Researcher: The target is a plasmid maintenance system killer protein from Micrococcaceae: MDVSFSSSKLEKVLTSDRELKKKYQMQWVPKIKMRLKELEIAETLEELRHGPGHWHPLTGNLAPMWAGEISGNFRMLVTPGPGGDAAEVTAVTVEDIDDYH

The starting binder is a 76-residue minibinder: DLLKKFLKLMKDKTARKYFLRIVEKSPELALEYIDYLLEQQQQQQQDQQQQEQYKIYKAFKEELESSGYYEYYFAQ

A model of the two together, with the target as the first chain:
């Protein structure tokens, strides 16, 4: 998909091995990289549901974002780009990696 | 050949298409995808046909971990 980031700072952190290792625990770095690869390789948001990242839509105050698993309660949060159904969404914006509840 | 058997087990067109792109672009993610499928298969295994599917998934994972299949599928 077309992958954007909510800020230049987030983009630099998530696309740099050095910055990832500075900001996140060592065991999270491979998962973060895999979640990013999943976003890049998938053609639509619906394809993420079929993959290993446990990607799922959020409800309530966090809707319409989707979350992919990193570790425990930590998730990669994305906002779908324009489109109706998840099968029509071809772009996402990475918002954060955070403990959401 | 083992790839063909594996792909026949993936009946969902969207899942199959996505998996094939993963295999081409990321060997590490392909292995994680197969682990995900193995995990789901263990939970839903109900008959002899489902047990055969599990064996095929496991055999394909082992083949991808070998250097020959990695070079064939993942070499640039």
């Amino acid at each position: 998909m077309d992958v954007s980031f909510s800020s230049s700072k987030l983009e630099k952190v998530l696309t740099s091995d050095r910055e990832l290792k500075k900001k996140y625990q060592m065991q999270w770095v491979p998962k973060i990289k895999m979640r990013l690869k999943e976003l890049e390789i998938a053609e639509t948001l619906e394809e993420l549901r079929h993959g290993p990242g446990h990607w799922h839509p959020l409800t309530g105050n966090l809707a319409p974002m989707w979350a992919g698993e990193i570790s425990g309660n930590f998730r990669m949060l994305v906002t779908p780009g324009p489109g109706g159904d998840a099968a029509e969404v071809t772009a996402v914006t990475v918002e954060d990696i955070d403990d959401y509840h | 050949d083992l790839l063909k058997k594996f792909l026949k087990l993936m009946k969902d067109k969207t899942a199959r298409k996505y998996f094939l792109r993963i295999v081409e672009k990321s060997p590490e993610l392909a292995l994680e995808y197969i682990d995900y499928l193995l995990e789901q298969q263990q939970q839903q295994q109900q008959d002899q046909q489902q047990q055969e599917q599990y064996k095929i998934y496991k055999a394909f994972k082992e083949e991808l971990e070998s250097s020959g299949y990695y070079e064939y599928y993942f070499a640039q």

Where do they meet?

Modeller: Binder helices 2 and 3 cover the target's helical stretches K31 to I41 and E47 to H50, along with loop residues A42, E43, G51, P52 and H54. Nothing here has been made or tested, so structures and binding effects are all predictions. Each mutant is compared with the working design, the best so far.

Researcher: What do binder swaps A15->E, R21->Y, I22->K and E32->D do together?

Modeller: The mutant ranks far lower, with no reliable pose. R21 normally forms salt bridges with target E43 and E47, and E32 with target K31 and R35. Tyrosine lacks the charge and aspartate has less reach, so both pairings may suffer, though no swap is isolated.

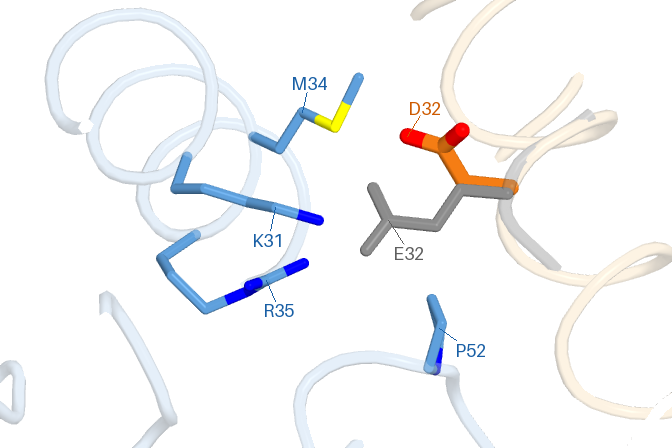
E32->D laid onto the earlier pose near target K31 and R35, with the old side chain gray, the new one orange and target residues blue. Each close-up shows one of several predicted models, with close polar atoms joined by dashes; some don't hold up in repeat predictions, and the text doesn't count them.

Researcher: And A15->L with I22->F?

Modeller: Predicted binding is reduced, and the placement is uncertain. In the working design, A15 rests against target H50 and I22 against target I41. Both replacements are larger, so crowding is one possible cause.

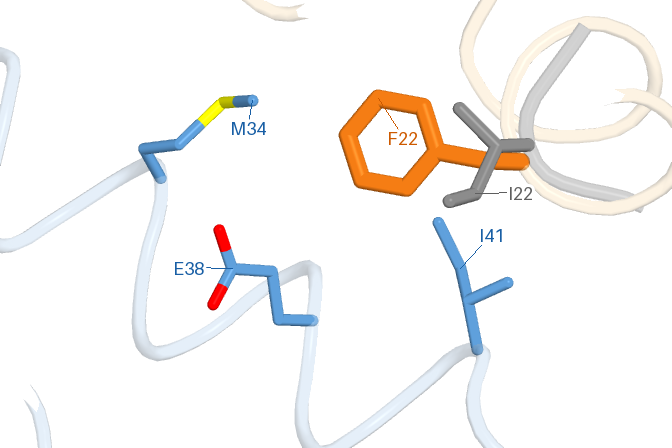
I22->F beside target M34, E38 and I41.

Researcher: How about A15->T, S26->D, L29->N and Y33->N?

Modeller: That comes out far behind in the prediction, without a dependable pose. A15 lies by target H50, S26 grazes target K37 and I41, L29 leans on target K37 and E38, and Y33 covers target H50 to P52. Giving up the large ring for a small amide may matter, but the effects can't be separated.

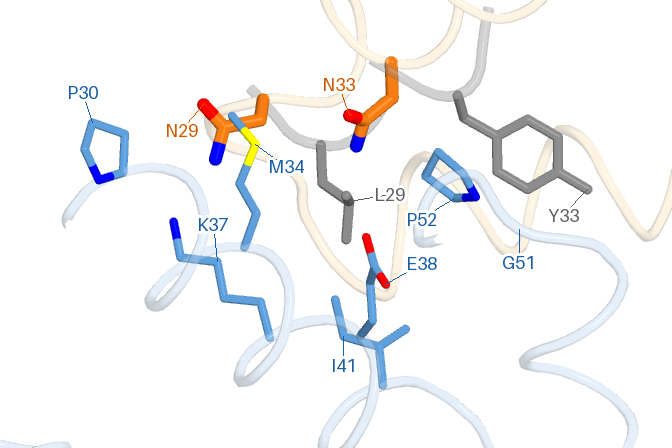
Y33->N and L29->N laid onto the earlier pose near target K37, E38, G51 and P52.

Researcher: What happens with E28->M and L29->D?

Modeller: Predicted binding is essentially unchanged, so the working design stays. Position 28 hardly reaches the target either way. D29 leaves target K37, meets M34 and P52, and forms a salt bridge with R35, but it also sits near the like-charged E38. Attraction and repulsion may roughly cancel.

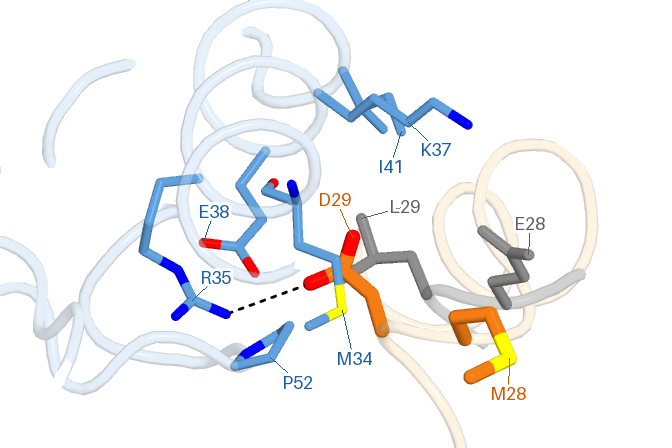
L29->D and E28->M near target M34, R35 and E38.

Researcher: And R21->N with L29->F?

Modeller: It scores far below the working design, and no trustworthy pose emerges. Asparagine cannot replace R21's salt bridges to target E43 and E47, while phenylalanine may fit poorly where leucine meets target K37 and E38. Either could be responsible.

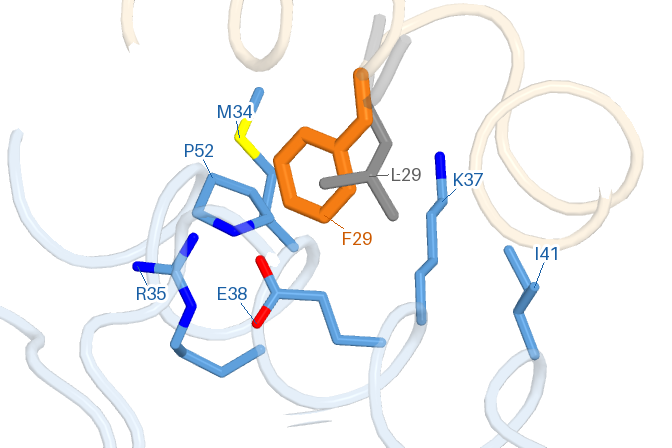
L29->F laid onto the earlier pose near target M34, K37 and E38.

Researcher: What about Y18->F and Y33->F?

Modeller: This mutant ranks higher and becomes the working design. Removing the hydroxyls costs the hydrogen bonds from Y18 to the backbone of target E38 and from Y33 to that of target H50. Yet F18 still nestles among target E38, I41, A42, E47 and G51, and F33 still covers G51 and P52. Binder D12 now hydrogen-bonds to target H50, as A15 draws away. A buried hydroxyl must give up its water, so those original bonds may have been worth little.

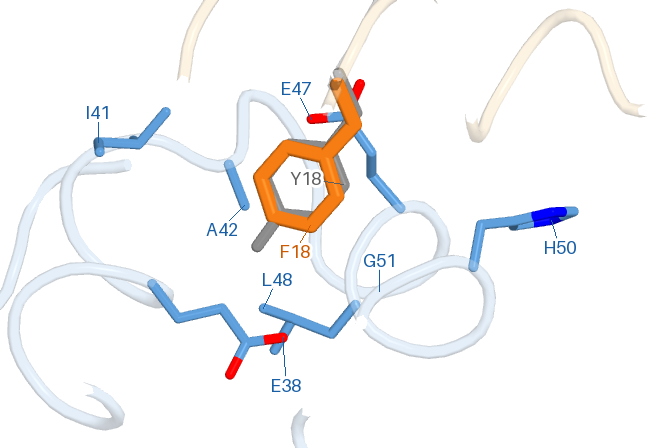
Y18->F among target E38, I41, A42, E47 and G51.

Researcher: What comes of T14->H, I22->V, E28->L and Y36->W?

Modeller: The mutant is inferior by the score. H14 keeps target H50 but loses E47, the shorter V22 only brushes target I41, and L28 makes no lasting contact. W36 trades target H54 for H50. Thinner packing in several places could explain the drop.

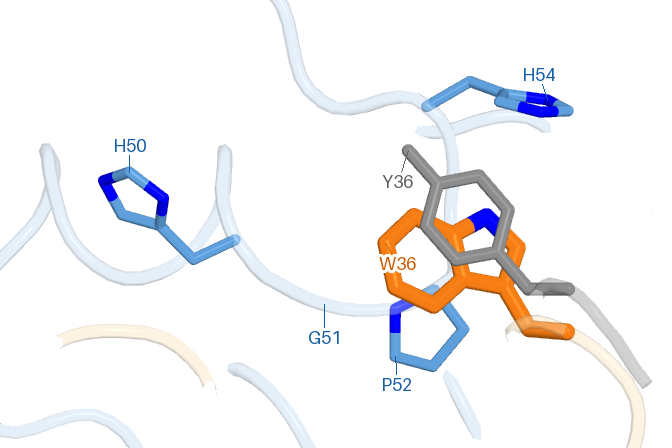
Y36->W beside target H50, G51, P52 and H54.

Researcher: And D12->E, A15->K, R21->K and E32->Q?

Modeller: Predicted binding is greatly reduced, with the pose unresolved. Glutamate lengthens D12 and lysine enlarges A15, both beside target H50. K21 keeps the charge but lacks arginine's broad hydrogen-bonding group, and neutral Q32 cannot form salt bridges with target K31 and R35. Similar-looking residues need not be interchangeable.

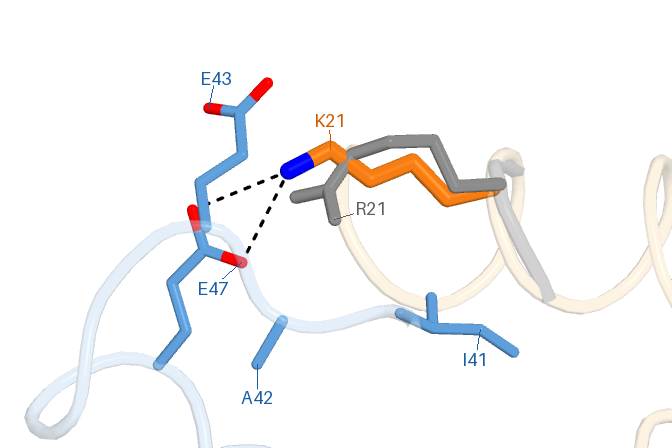
R21->K near target I41, E43 and E47.

Researcher: How does A15->H with F33->L fare?

Modeller: It comes out behind in the prediction. H15 presses on target H50 where alanine scarcely reached, and L33 retains target G51 and P52. However, binder D12 loses H50, hydrogen bond included, and I22 loses target I41. Histidine may displace D12, or leucine may fill the ring's space less well.

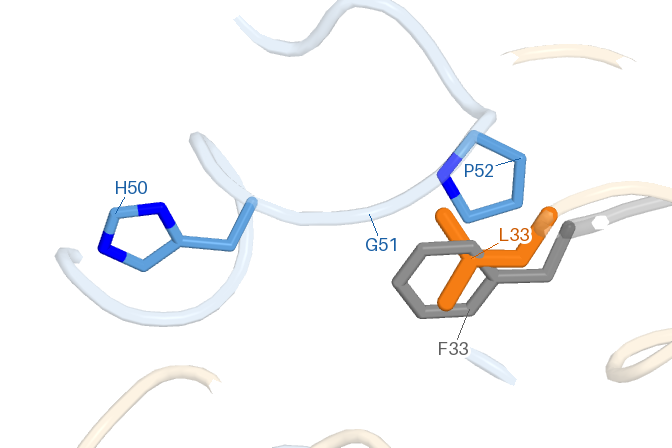
F33->L beside target H50, G51 and P52.

Researcher: What about K25->Q, E28->N, L29->K and F33->M?

Modeller: This one ranks far lower and has no credible pose. E28 is peripheral, but K25 rests on target I41, L29 now on target M34, K37 and E38, and F33 on target G51 and P52. The swaps remove a ring and bring a positive charge near target R35 and K37, both plausible costs.

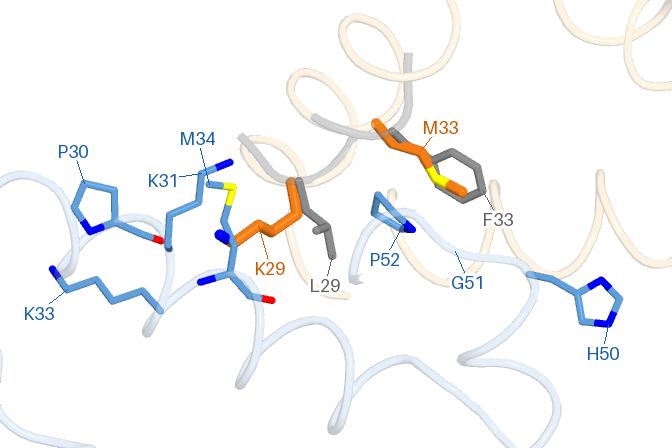
L29->K and F33->M laid onto the earlier pose near target M34, G51 and P52.

Researcher: And D12->N with Y36->D?

Modeller: The mutant scores about level with the working design and isn't kept. N12 loses the hydrogen bond to target H50. D36 gives up tyrosine's contact with target G51 and P52 but hydrogen-bonds to H54, while binder A15 and F18 pick up target H50 and L48. The gains may offset the losses.

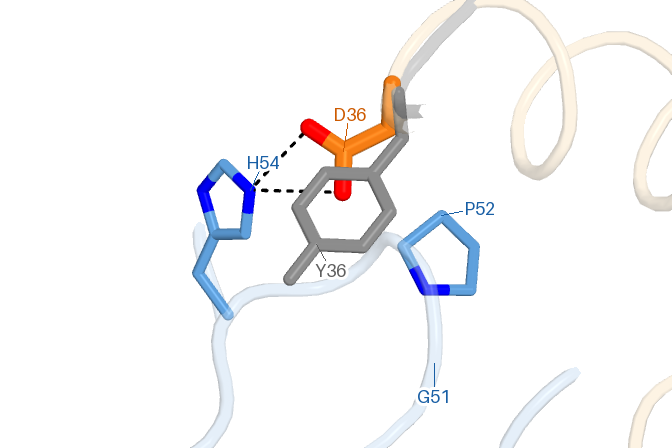
Y36->D near target G51, P52 and H54.

Researcher: What do D12->N, A15->L, R21->E and I22->L give?

Modeller: They come out far behind in the prediction, with no convincing placement. E21 would face the acidic target residues E43 and E47, turning attraction into repulsion. That is a likely cost, though the changes beside target H50 and I41 could contribute.

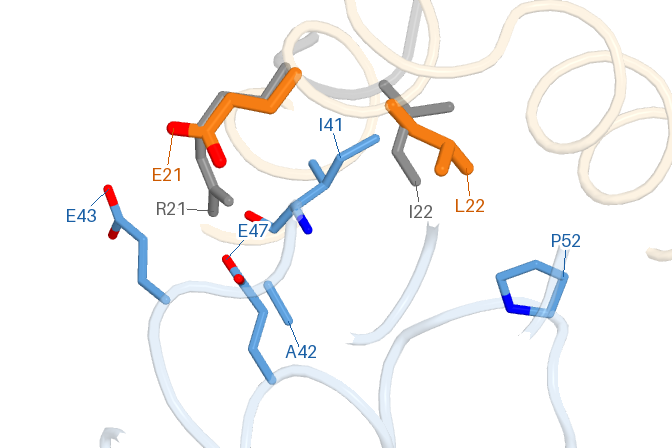
R21->E and I22->L laid onto the earlier pose near target I41, E43 and E47.

Researcher: How about K25->L and L29->R?

Modeller: Predicted binding is sharply reduced, and the pose is uncertain. Leucine replaces the long lysine chain lying on target I41. Arginine replaces a compact contact with target M34, K37 and E38 and might be repelled by nearby R35 and K37. Both mutants with a positive residue at 29 also change 25, so the cause stays open.

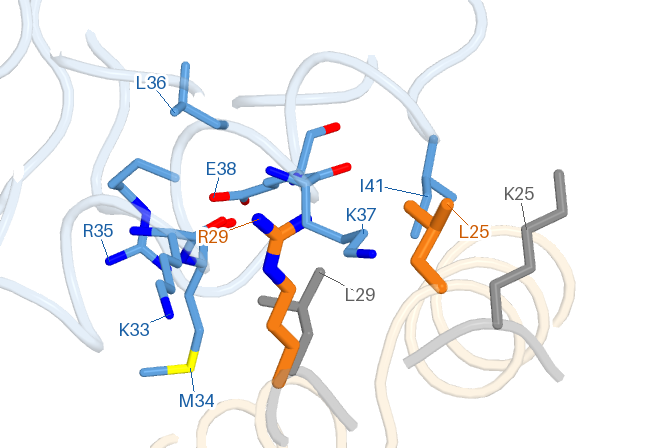
L29->R and K25->L laid onto the earlier pose near target R35, K37, E38 and I41.

Researcher: And T14->I, E24->K, E28->D and E65->K?

Modeller: This mutant is superior by the score, and all four swaps carry forward. I14 touches target E47 and H50 as threonine did, perhaps benefiting from more nonpolar surface. D28, like glutamate, just skims target M34, and positions 24 and 65 make no stable contact before or after. The contacts don't establish the source of the gain.

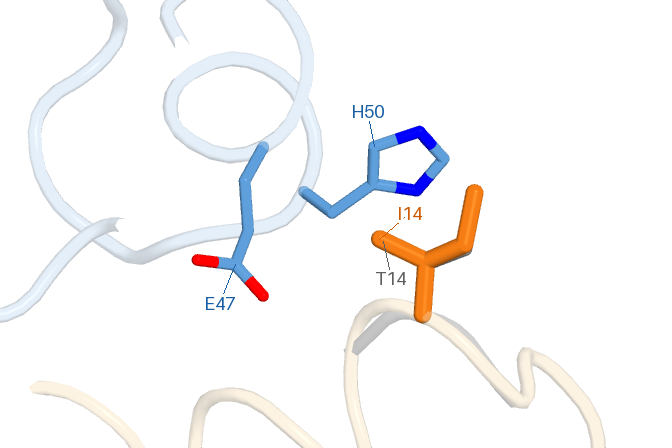
T14->I beside target E47 and H50.

Researcher: What about K4->E, R16->K, Q41->V and Q53->R in the binder?

Modeller: Predicted binding is improved, making this the working design. None of these positions holds a contact with the target, before or after. Binder F18 gains target L48, which might reflect a small shift in the fold, but the contacts leave the result largely unexplained.

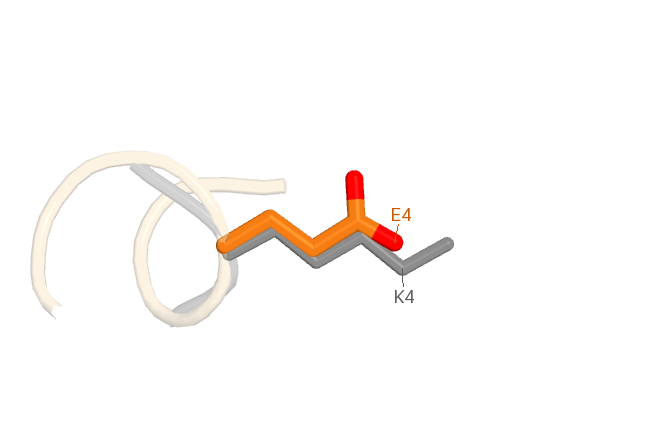
K4->E, with no target residue close enough to be drawn.

Researcher: And D12->T, I14->Q, K17->N and E32->F?

Modeller: That scores far below the working design. T12 loses the hydrogen bond to target H50, Q14 loses target E47, and N17 drops lysine's salt bridge to target E43. F32 still lies against the target but cannot pair with the charges of K31 and R35. Binder R21 also loses its hydrogen bond to the backbone of target I41, and F18 loses target E38 and L48. The combined loss of polar anchors probably matters.

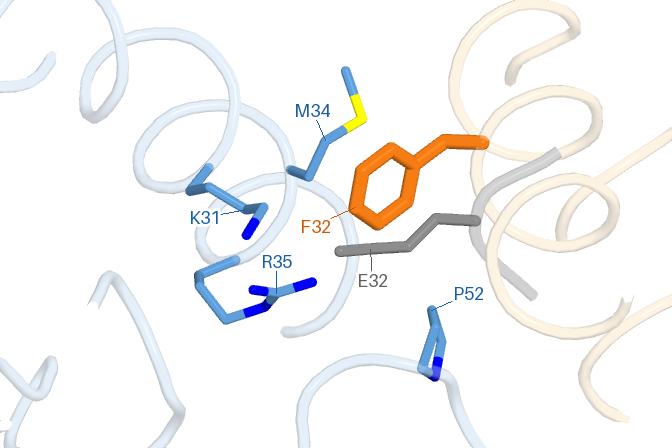
E32->F near target K31, M34, R35 and P52.

Researcher: What happens with D28->F and F33->V?

Modeller: The mutant ranks far lower. F28 settles on target M34, which aspartate only grazed, while V33 keeps target P52 but loses G51. Valine probably covers this loop less well than a flat ring, and it is less suited to a helix, though F28 could share the blame.

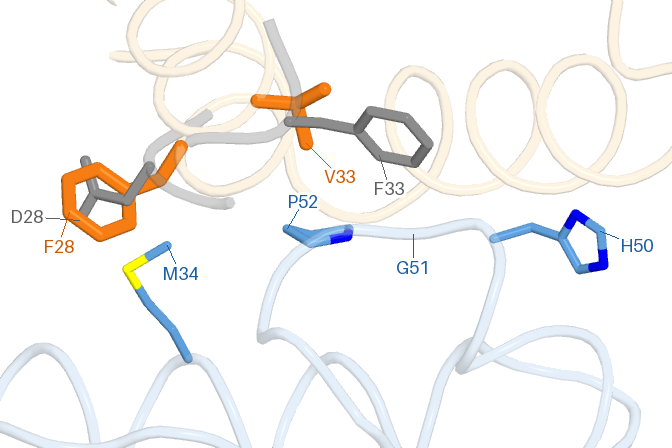
F33->V and D28->F near target M34, G51 and P52.

Researcher: Which design is best overall?

Modeller: The working design, which ranks far higher than the start and has a confidently predicted interface. It combines Y18->F and Y33->F with the sets containing T14->I and K4->E.

Its sequence is: DLLEKFLKLMKDKIAKKFFLRIVKKSPDLALEFIDYLLEQVQQQQQDQQQQERYKIYKAFKEELKSSGYYEYYFAQ

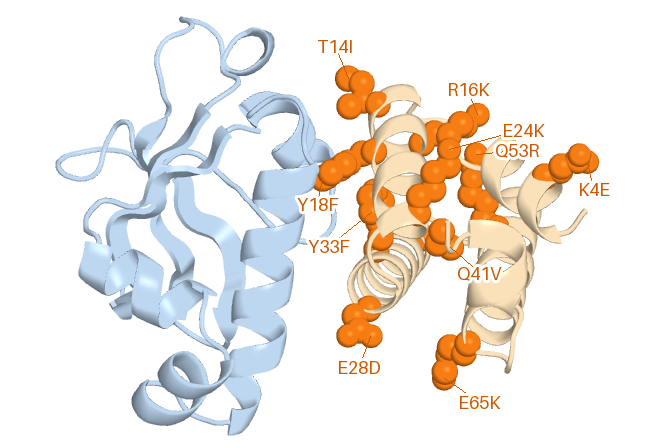
The final complex, with the target pale blue, the binder pale orange and side chains that differ from the start as orange spheres.

Researcher: So what does this target want from a binder?

Modeller: The predictions favor a nonpolar center flanked by matched charges. Binder F18 sits among target E38, I41, A42, E47, L48 and G51, and F33 covers target G51 and P52. Phenylalanine is preferred to tyrosine when both change together. Around them, I22 and K25 rest on target I41, I14 on E47 and H50, and L29 on M34, K37 and E38.

For charge, they favor binder K17 facing target E43, R21 facing E43 and E47, and E32 facing K31 and R35. Binder D12 and Y36, by the target's histidines, appear more flexible: asparagine and aspartate there are tolerated together. Aspartate at 29 is also tolerated alongside M28.

The predictions discourage enlarging A15, replacing R21, I22 or E32, removing the ring at 33, and changing K25 along with a positive residue at 29. Every mutant carries several swaps, so these preferences are inferred from combinations.